Minibinder design against a Bacillota helix-turn-helix domain protein

A glutamine on one of the target's helices marked this site, with threonines on either side, exposed nonpolar side chains nearby and arginines around the edge. The target was a helix-turn-helix domain protein from Bacillota, and the binder was a 91-residue helical miniprotein. All structures and outcomes here came from computational prediction, not from experiment.

Target sequence: MRINKLKLEMAMANMSMSYLELSRVSTVTQTTLARLKRGVQNPRTETVGKIAKALEVNVSDIIEGVYEARKEG

Starting binder: HHFLNDEGLSEEQRERLEEIRYYMAFIYENVAQEMGYSVGPLSQEEINRLVEIYYRAEDELEAQGKFDPDSMEFQRLVEKLLEEYIEEENQ

Predicted complex (target, then binder):
Amino acid sequence: MRINKLKLEMAMANMSMSYLELSRVSTVTQTTLARLKRGVQNPRTETVGKIAKALEVNVSDIIEGVYEARKEG
Amino acid sequence: HHFLNDEGLSEEQRERLEEIRYYMAFIYENVAQEMGYSVGPLSQEEINRLVEIYYRAEDELEAQGKFDPDSMEFQRLVEKLLEEYIEEENQ
């Protein structure tokens, strides 16, 4: 399960929430968020859930779809 | 084991340094924006200073036997040191 960085940042924009604020609200560290944005780590389901809860969205709103993963490379 | 450049590094050491560079640029931008500053492209010299801040935070917690780069405690220390750095930078 991978987070789609564009969808993540759009959800953040809807909440007017910075990565720093997201880190504080979700209790997911900025280190973890940086790794997820960079794409070097597949997050645990719990981590994705914390982020979605903080942004008040469904997990499906911020994860990468199969088509998007194939096209993005 | 505190490196600022790629000279003579193993592949593993280079990857760790690049991760530190990316993380510090990421958190620096977020902290600076929260403080009300615009962030432009960072020079290599600026990135080196950020990496030094990472190592200061690491050394402080390691001296207490509790360094964990994935902990909120480490993040709070890095944020504090960055706030001090940014304020000094903009005096």

The starting design met the target with helix 1, helix 3 and the loop before helix 3. Each step made replacements in the binder and was compared with the parent sequence, the best design up to that point.

The first step, Q75H, left predicted binding about unchanged. The helix 3 glutamine had hydrogen-bonded to target S23 and the backbone of target Q30, whereas histidine only rested against target T29. Binder E79 also lost its salt bridge to target R24, so these polar contacts seemed dispensable.

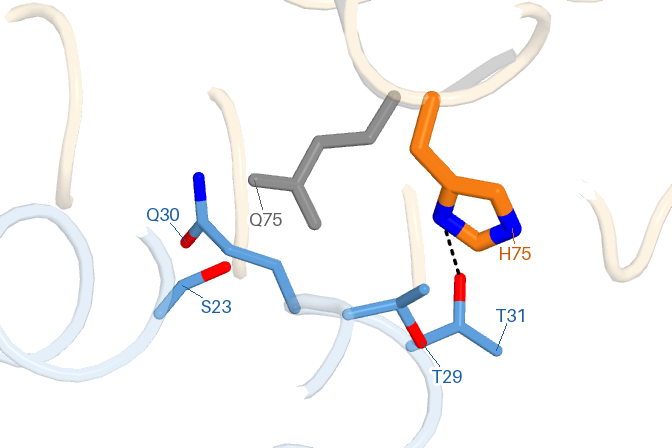
Q75H beside target S23, T29, Q30 and T31, with the old side chain gray, the new one orange and target residues blue. Here and below, any dashes link polar atoms that lie close in one sampled model; only those that persist from model to model count as bonds in the text.

I27Y/D70T/Q75L/E79D was predicted to bind worse. Binder I27, Q75 and E79 had all contacted target Q30, and D70 had paired with target R35. The variant could not be placed reliably, leaving the cause unclear.

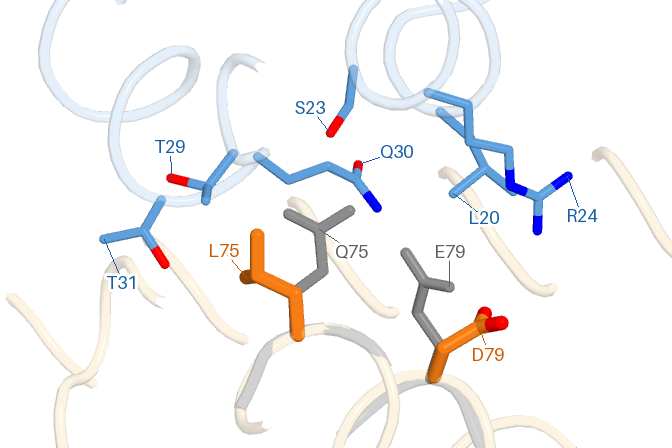
E79D and Q75L laid onto the parent's pose, near target L20, S23, R24 and Q30.

With D70S, computed binding stayed about level. The loop aspartate gave up its salt bridge to target R35, and serine only grazed target T29. That charge pair apparently added little, but the parent sequence kept D70.

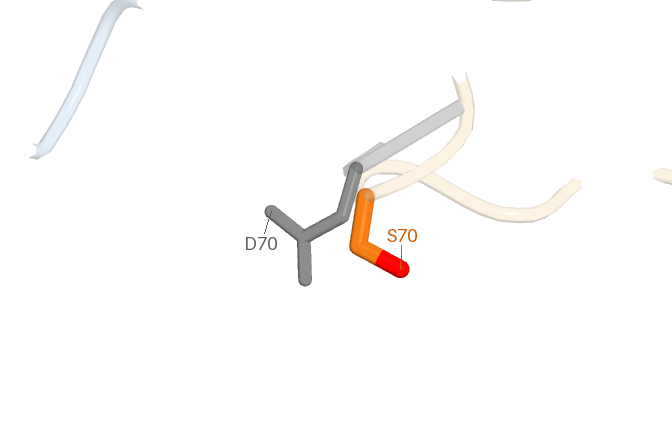
D70S, with the old binder laid onto the new pose and no target residue close enough to draw.

Y23L was predicted to bind better and was carried forward. In helix 1, tyrosine had lain against target Q30 and T31, while leucine touched only T31. A smaller nonpolar side chain may have fitted more comfortably against this target helix.

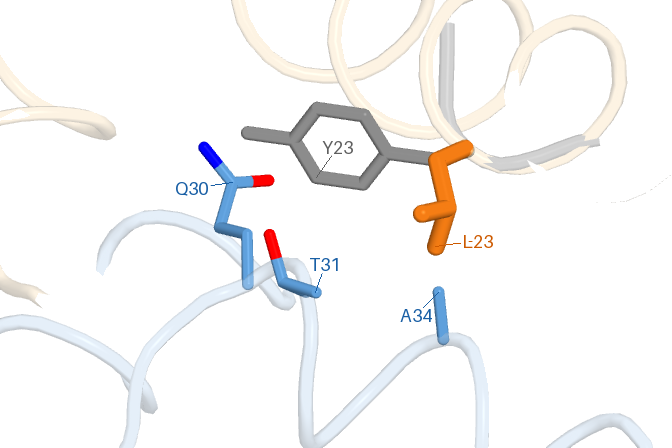
Y23L with target Q30, T31 and A34.

Predicted binding was greatly improved by Y22F/A32M/Q75S/V78A, which became the parent sequence. Phenylalanine kept the tyrosine's contacts with target A34 and R38. Serine let go of target S23 and T29 but still hydrogen-bonded to the backbone of target Q30. Binder positions 32 and 78 had no lasting target contact before or after. Elsewhere, binder M72 reached target T27, R76 hydrogen-bonded to target S23, and the P69 backbone bonded to target T31. The shorter side chains may have let helix 3 settle closer, though no single replacement could be credited.

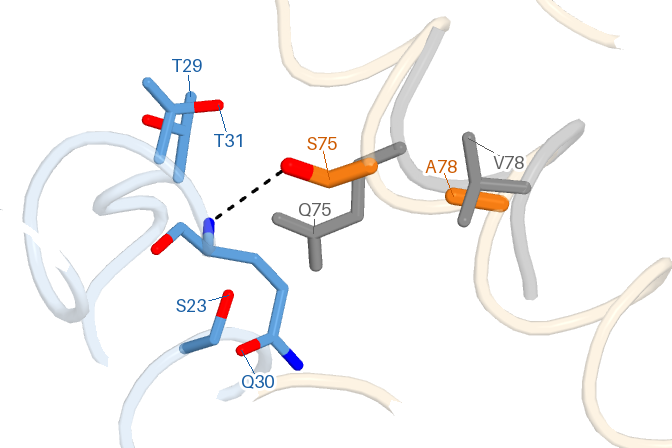
Q75S and V78A with target S23, T29, Q30 and T31.

F26L/S71T/S75Q/R76T sent computed binding sharply down. Binder F26 had nestled among target Y19, Q30, L33, A34 and K37, S71 had brushed target T29, and S75 and R76 had supplied the hydrogen bonds just described. No dependable arrangement emerged for the variant. Losing the broad aromatic contact was one plausible cause.

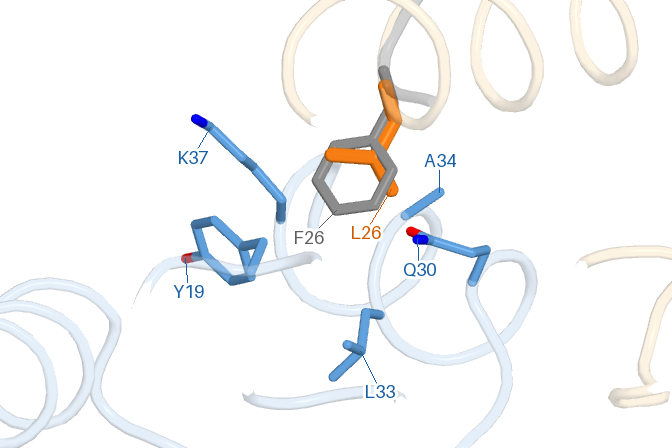
F26L laid onto the parent's pose, among target Y19, Q30, L33, A34 and K37.

L23Q ranked worse for predicted binding. Glutamine kept the contact with target T31 and added target A34, but binder S75 and R76 lost their hydrogen bonds to the target. A longer, polar side chain probably suited these methyl-bearing neighbors poorly and may have shifted helix 3.

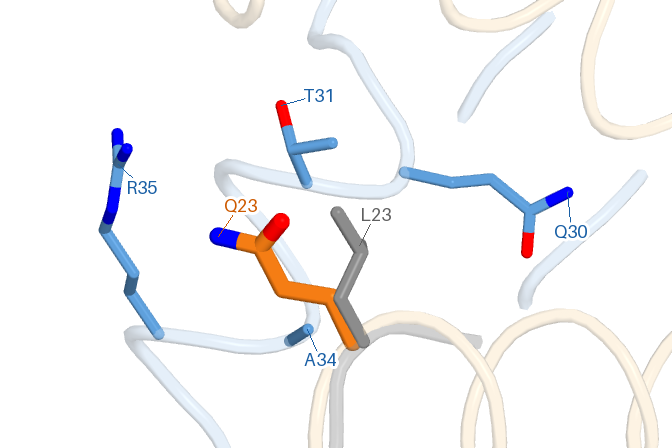
L23Q with target Q30, T31, A34 and R35.

K80E made no real difference to predicted binding. Neither residue at this helix 3 position held a contact with the target, which likely explained why reversing the charge was tolerated.

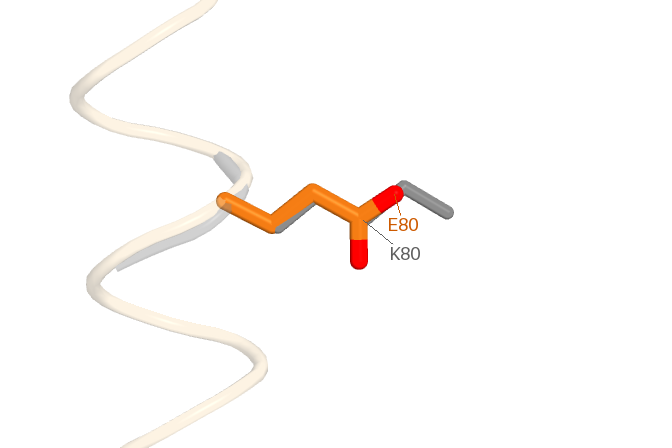
K80E, with no target residue close enough to draw.

E79V was computed to be favorable and joined the parent sequence. Glutamate had touched target L20, formed a salt bridge with target R24 and hydrogen-bonded to target Q30, while valine simply leaned on Q30. In helix 1, binder F22 gained target K37, V31 gained target L20, and L23 moved from target T31 to Q30. Binder N30 and R76 lost hydrogen bonds. Burying a carboxylate costs favorable interactions with water, so a compact nonpolar group may have been the better neighbor for the target's glutamine.

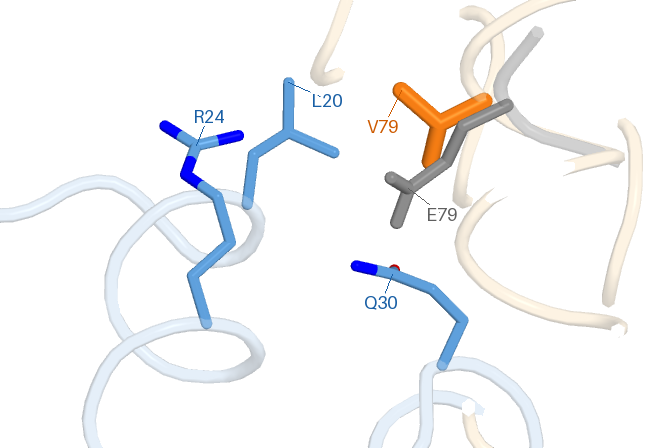
E79V with target L20, R24 and Q30.

Computed binding went down with E18D/L23F/I27L/E34Y. Binder positions 18 and 27 kept their respective contacts with target R38 and Q30, and F23 spread across target Q30, T31 and A34. Tyrosine at 34 stayed against target L20 but lost the glutamate's hydrogen bond to target S18 and salt bridge to target R24. Binder F22 left target A34, and V79 left target Q30. Either the added bulk or the missing polar contacts could have been responsible.

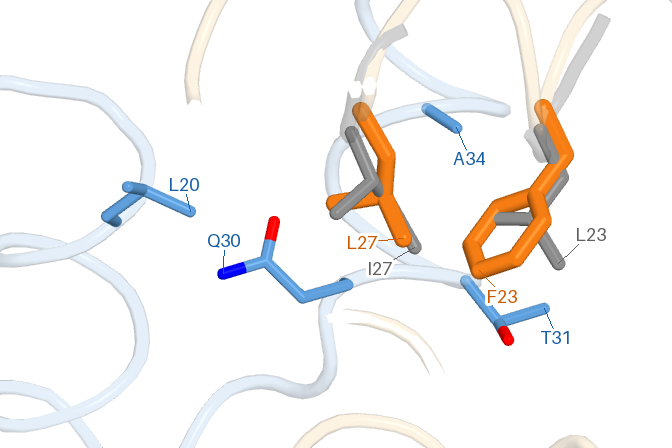
L23F and I27L with target L20, Q30, T31 and A34.

L23M was predicted to bind worse. Methionine lay against target T31 and A34 instead of Q30. Since it was also nonpolar, leucine's shorter, branched shape seemed to matter as well as its hydrophobicity.

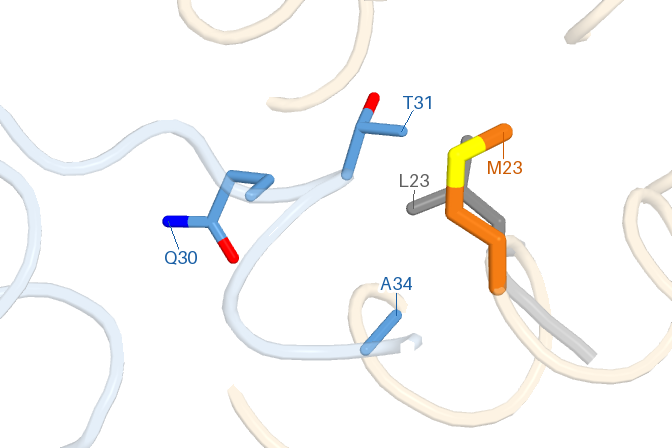
L23M with target Q30, T31 and A34.

For L23I/F26K/E34D/P69V, predicted binding was greatly reduced. The parent residues had covered much of the site, from binder E34 at target S18 and R24 to the P69 backbone at target T31, and the variant's placement was too uncertain to interpret. Lysine at 26 would have brought a positive charge into a largely nonpolar patch beside target K37, a likely but unproven liability.

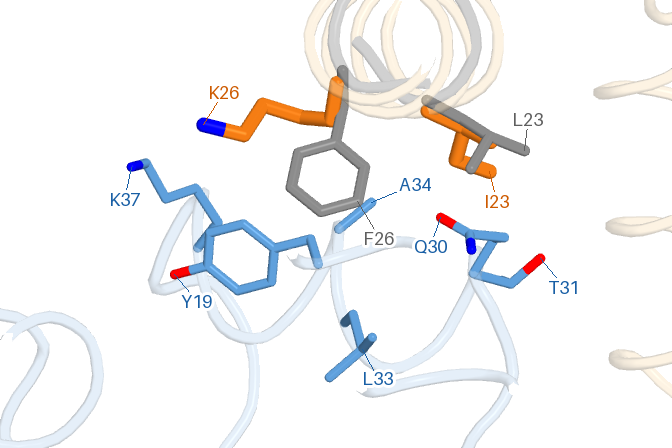
F26K and L23I laid onto the parent's pose, near target Y19, Q30, T31, L33, A34 and K37.

E18A/L23I/E34D/D70I was computed to be unfavorable. Position 18 still only skimmed target R38, and I23 touched target T31 rather than Q30. The shorter D34 kept target L20 but no longer reached target S18 or R24. I70 traded the salt bridge with target R35 for a backbone hydrogen bond to target T29, and binder V79 lost target Q30. New salt bridges from binder E15 and E19 to target R38 evidently did not compensate.

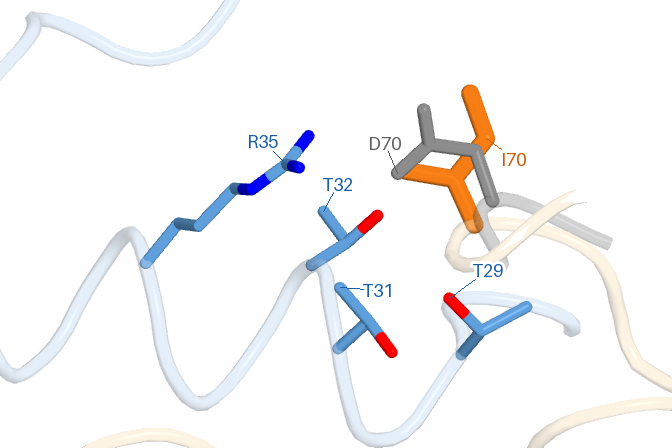
D70I with target T29, T31, T32 and R35.

Predicted binding was essentially unchanged by F3L. This loop position near the binder's N-terminus stayed off the interface. Binder E34 came near the like-charged target E21, at no apparent cost.

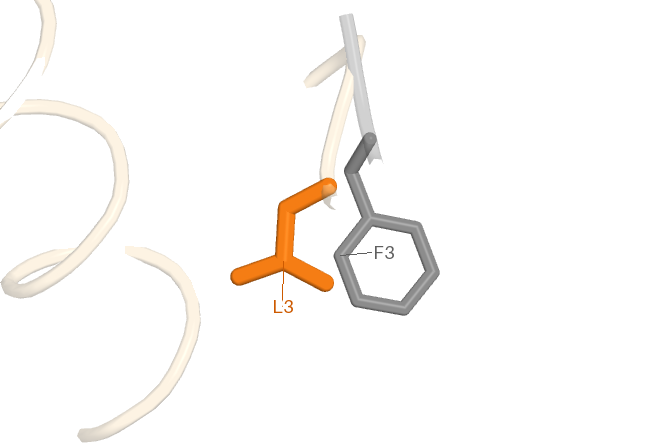
F3L, with no target residue close enough to draw.

F26I was predicted to bind far worse. Isoleucine still touched target A34 and K37 but lost target Y19 and L33, while binder F22 lost target K37 and L23 shifted to target T31. This single replacement suggested that the large, flat ring was needed to span the patch, and that hydrophobicity alone was not enough.

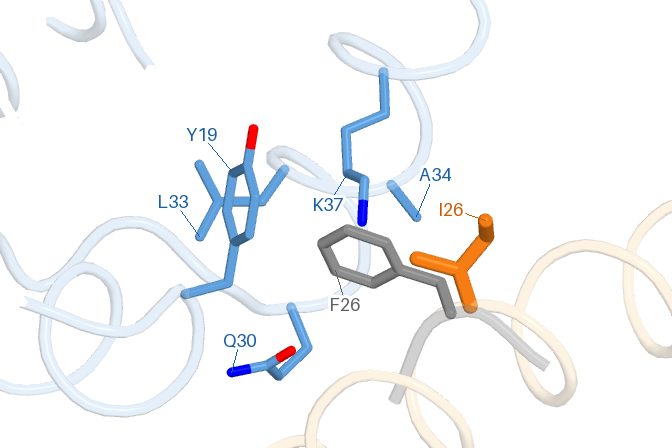
F26I among target Y19, Q30, L33, A34 and K37.

Computed binding fell steeply with L4T/F22Y/S75Q/V79E. Position 4 remained away from the target, and the other replacements restored starting residues. Y22 lost target K37, Q75 hydrogen-bonded to target S23, and E79 and binder N30 hydrogen-bonded to target Q30. N30 also lost its contacts with target Y19 and L20. As with E79V, close nonpolar fit seemed to count for more than extra hydrogen bonds, although the individual effects could not be separated.

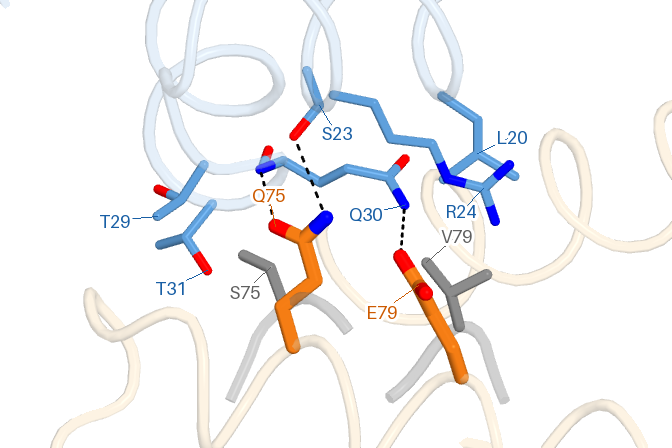
S75Q and V79E with target L20, S23, R24 and Q30.

D59R left computed binding about where it was. This helix 2 position had no persistent target contact with either charge.

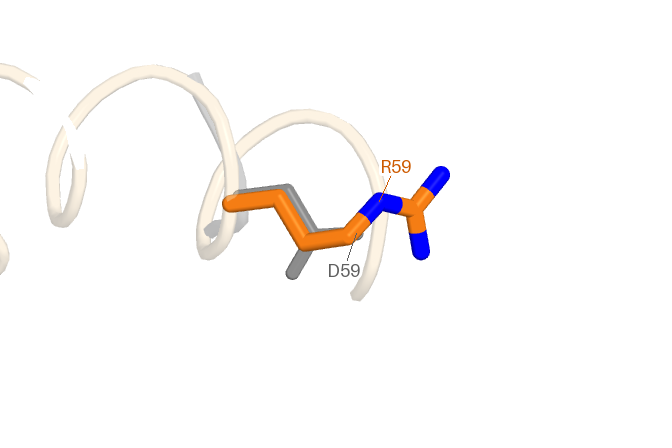
D59R, with no target residue close enough to draw.

I47K was likewise neutral for predicted binding. Also in helix 2, it swapped a nonpolar side chain for a charged one without engaging the target.

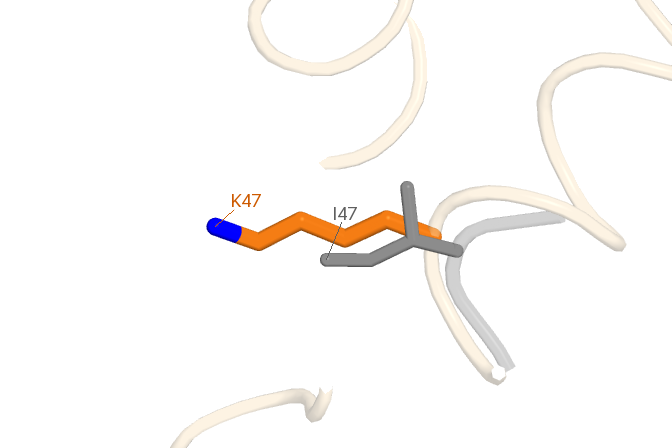
I47K, with no target residue close enough to draw.

E19Q/F26M/E34F/M72L ranked far worse for predicted binding. It removed the charges that had paired binder E19 with target R35 and binder E34 with target R24, along with the F26 ring and the methionine lying against target T27 and T29. The variant had no trustworthy bound geometry. Its decline was consistent with F26I, but the other replacements may have contributed.

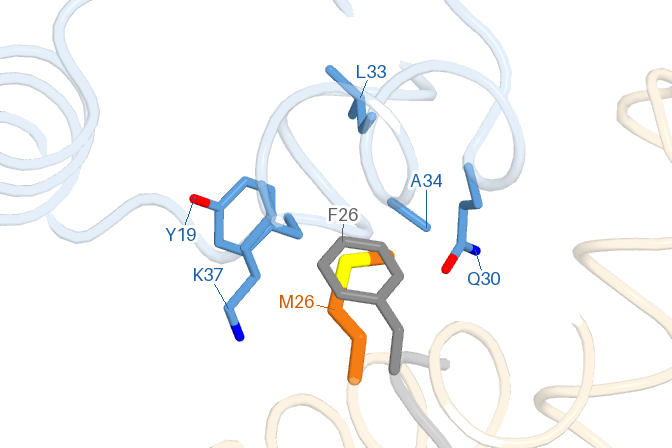
F26M laid onto the parent's pose, among target Y19, Q30, L33, A34 and K37.

The best design overall was the one reached with E79V, carrying Y22F/Y23L/A32M/Q75S/V78A/E79V. It was predicted to bind far better than the starting design, with a confidently modelled interface.

Final binder: HHFLNDEGLSEEQRERLEEIRFLMAFIYENVMQEMGYSVGPLSQEEINRLVEIYYRAEDELEAQGKFDPDSMEFSRLAVKLLEEYIEEENQ

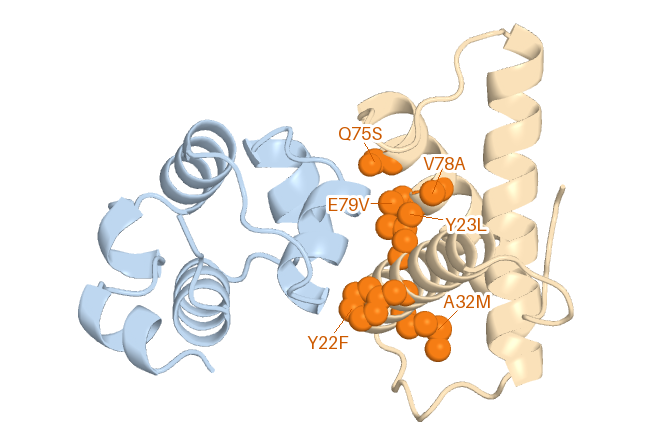
The final complex, with the target pale blue, the binder pale orange and side chains that differ from the start as orange spheres.

The predictions favored a phenylalanine at binder position 26, spanning target Y19, L33, A34 and K37, and every variant that replaced it was computed to be far worse. Around target Q30 they favored compact side chains: leucine at 23 and valine at 79, each supported by a single replacement, alongside the original I27. Serine at 75, bonded to that glutamine's backbone, and phenylalanine at 22, against target A34, K37 and R38, were supported only as part of a group. Binder N30 and V31 covered target L20, and M72 covered target T27 and T29.

At the rim, the predictions were consistent with keeping binder E34, long enough to reach target S18 and R24, though it was never changed alone. The salt bridge from binder D70 appeared optional, and positions 3, 47, 59 and 80 tolerated the replacements tried. The choices to avoid were a nonaromatic residue at 26, a longer, bulkier or polar residue at 23, and a glutamate at 79, even when these offered additional contacts.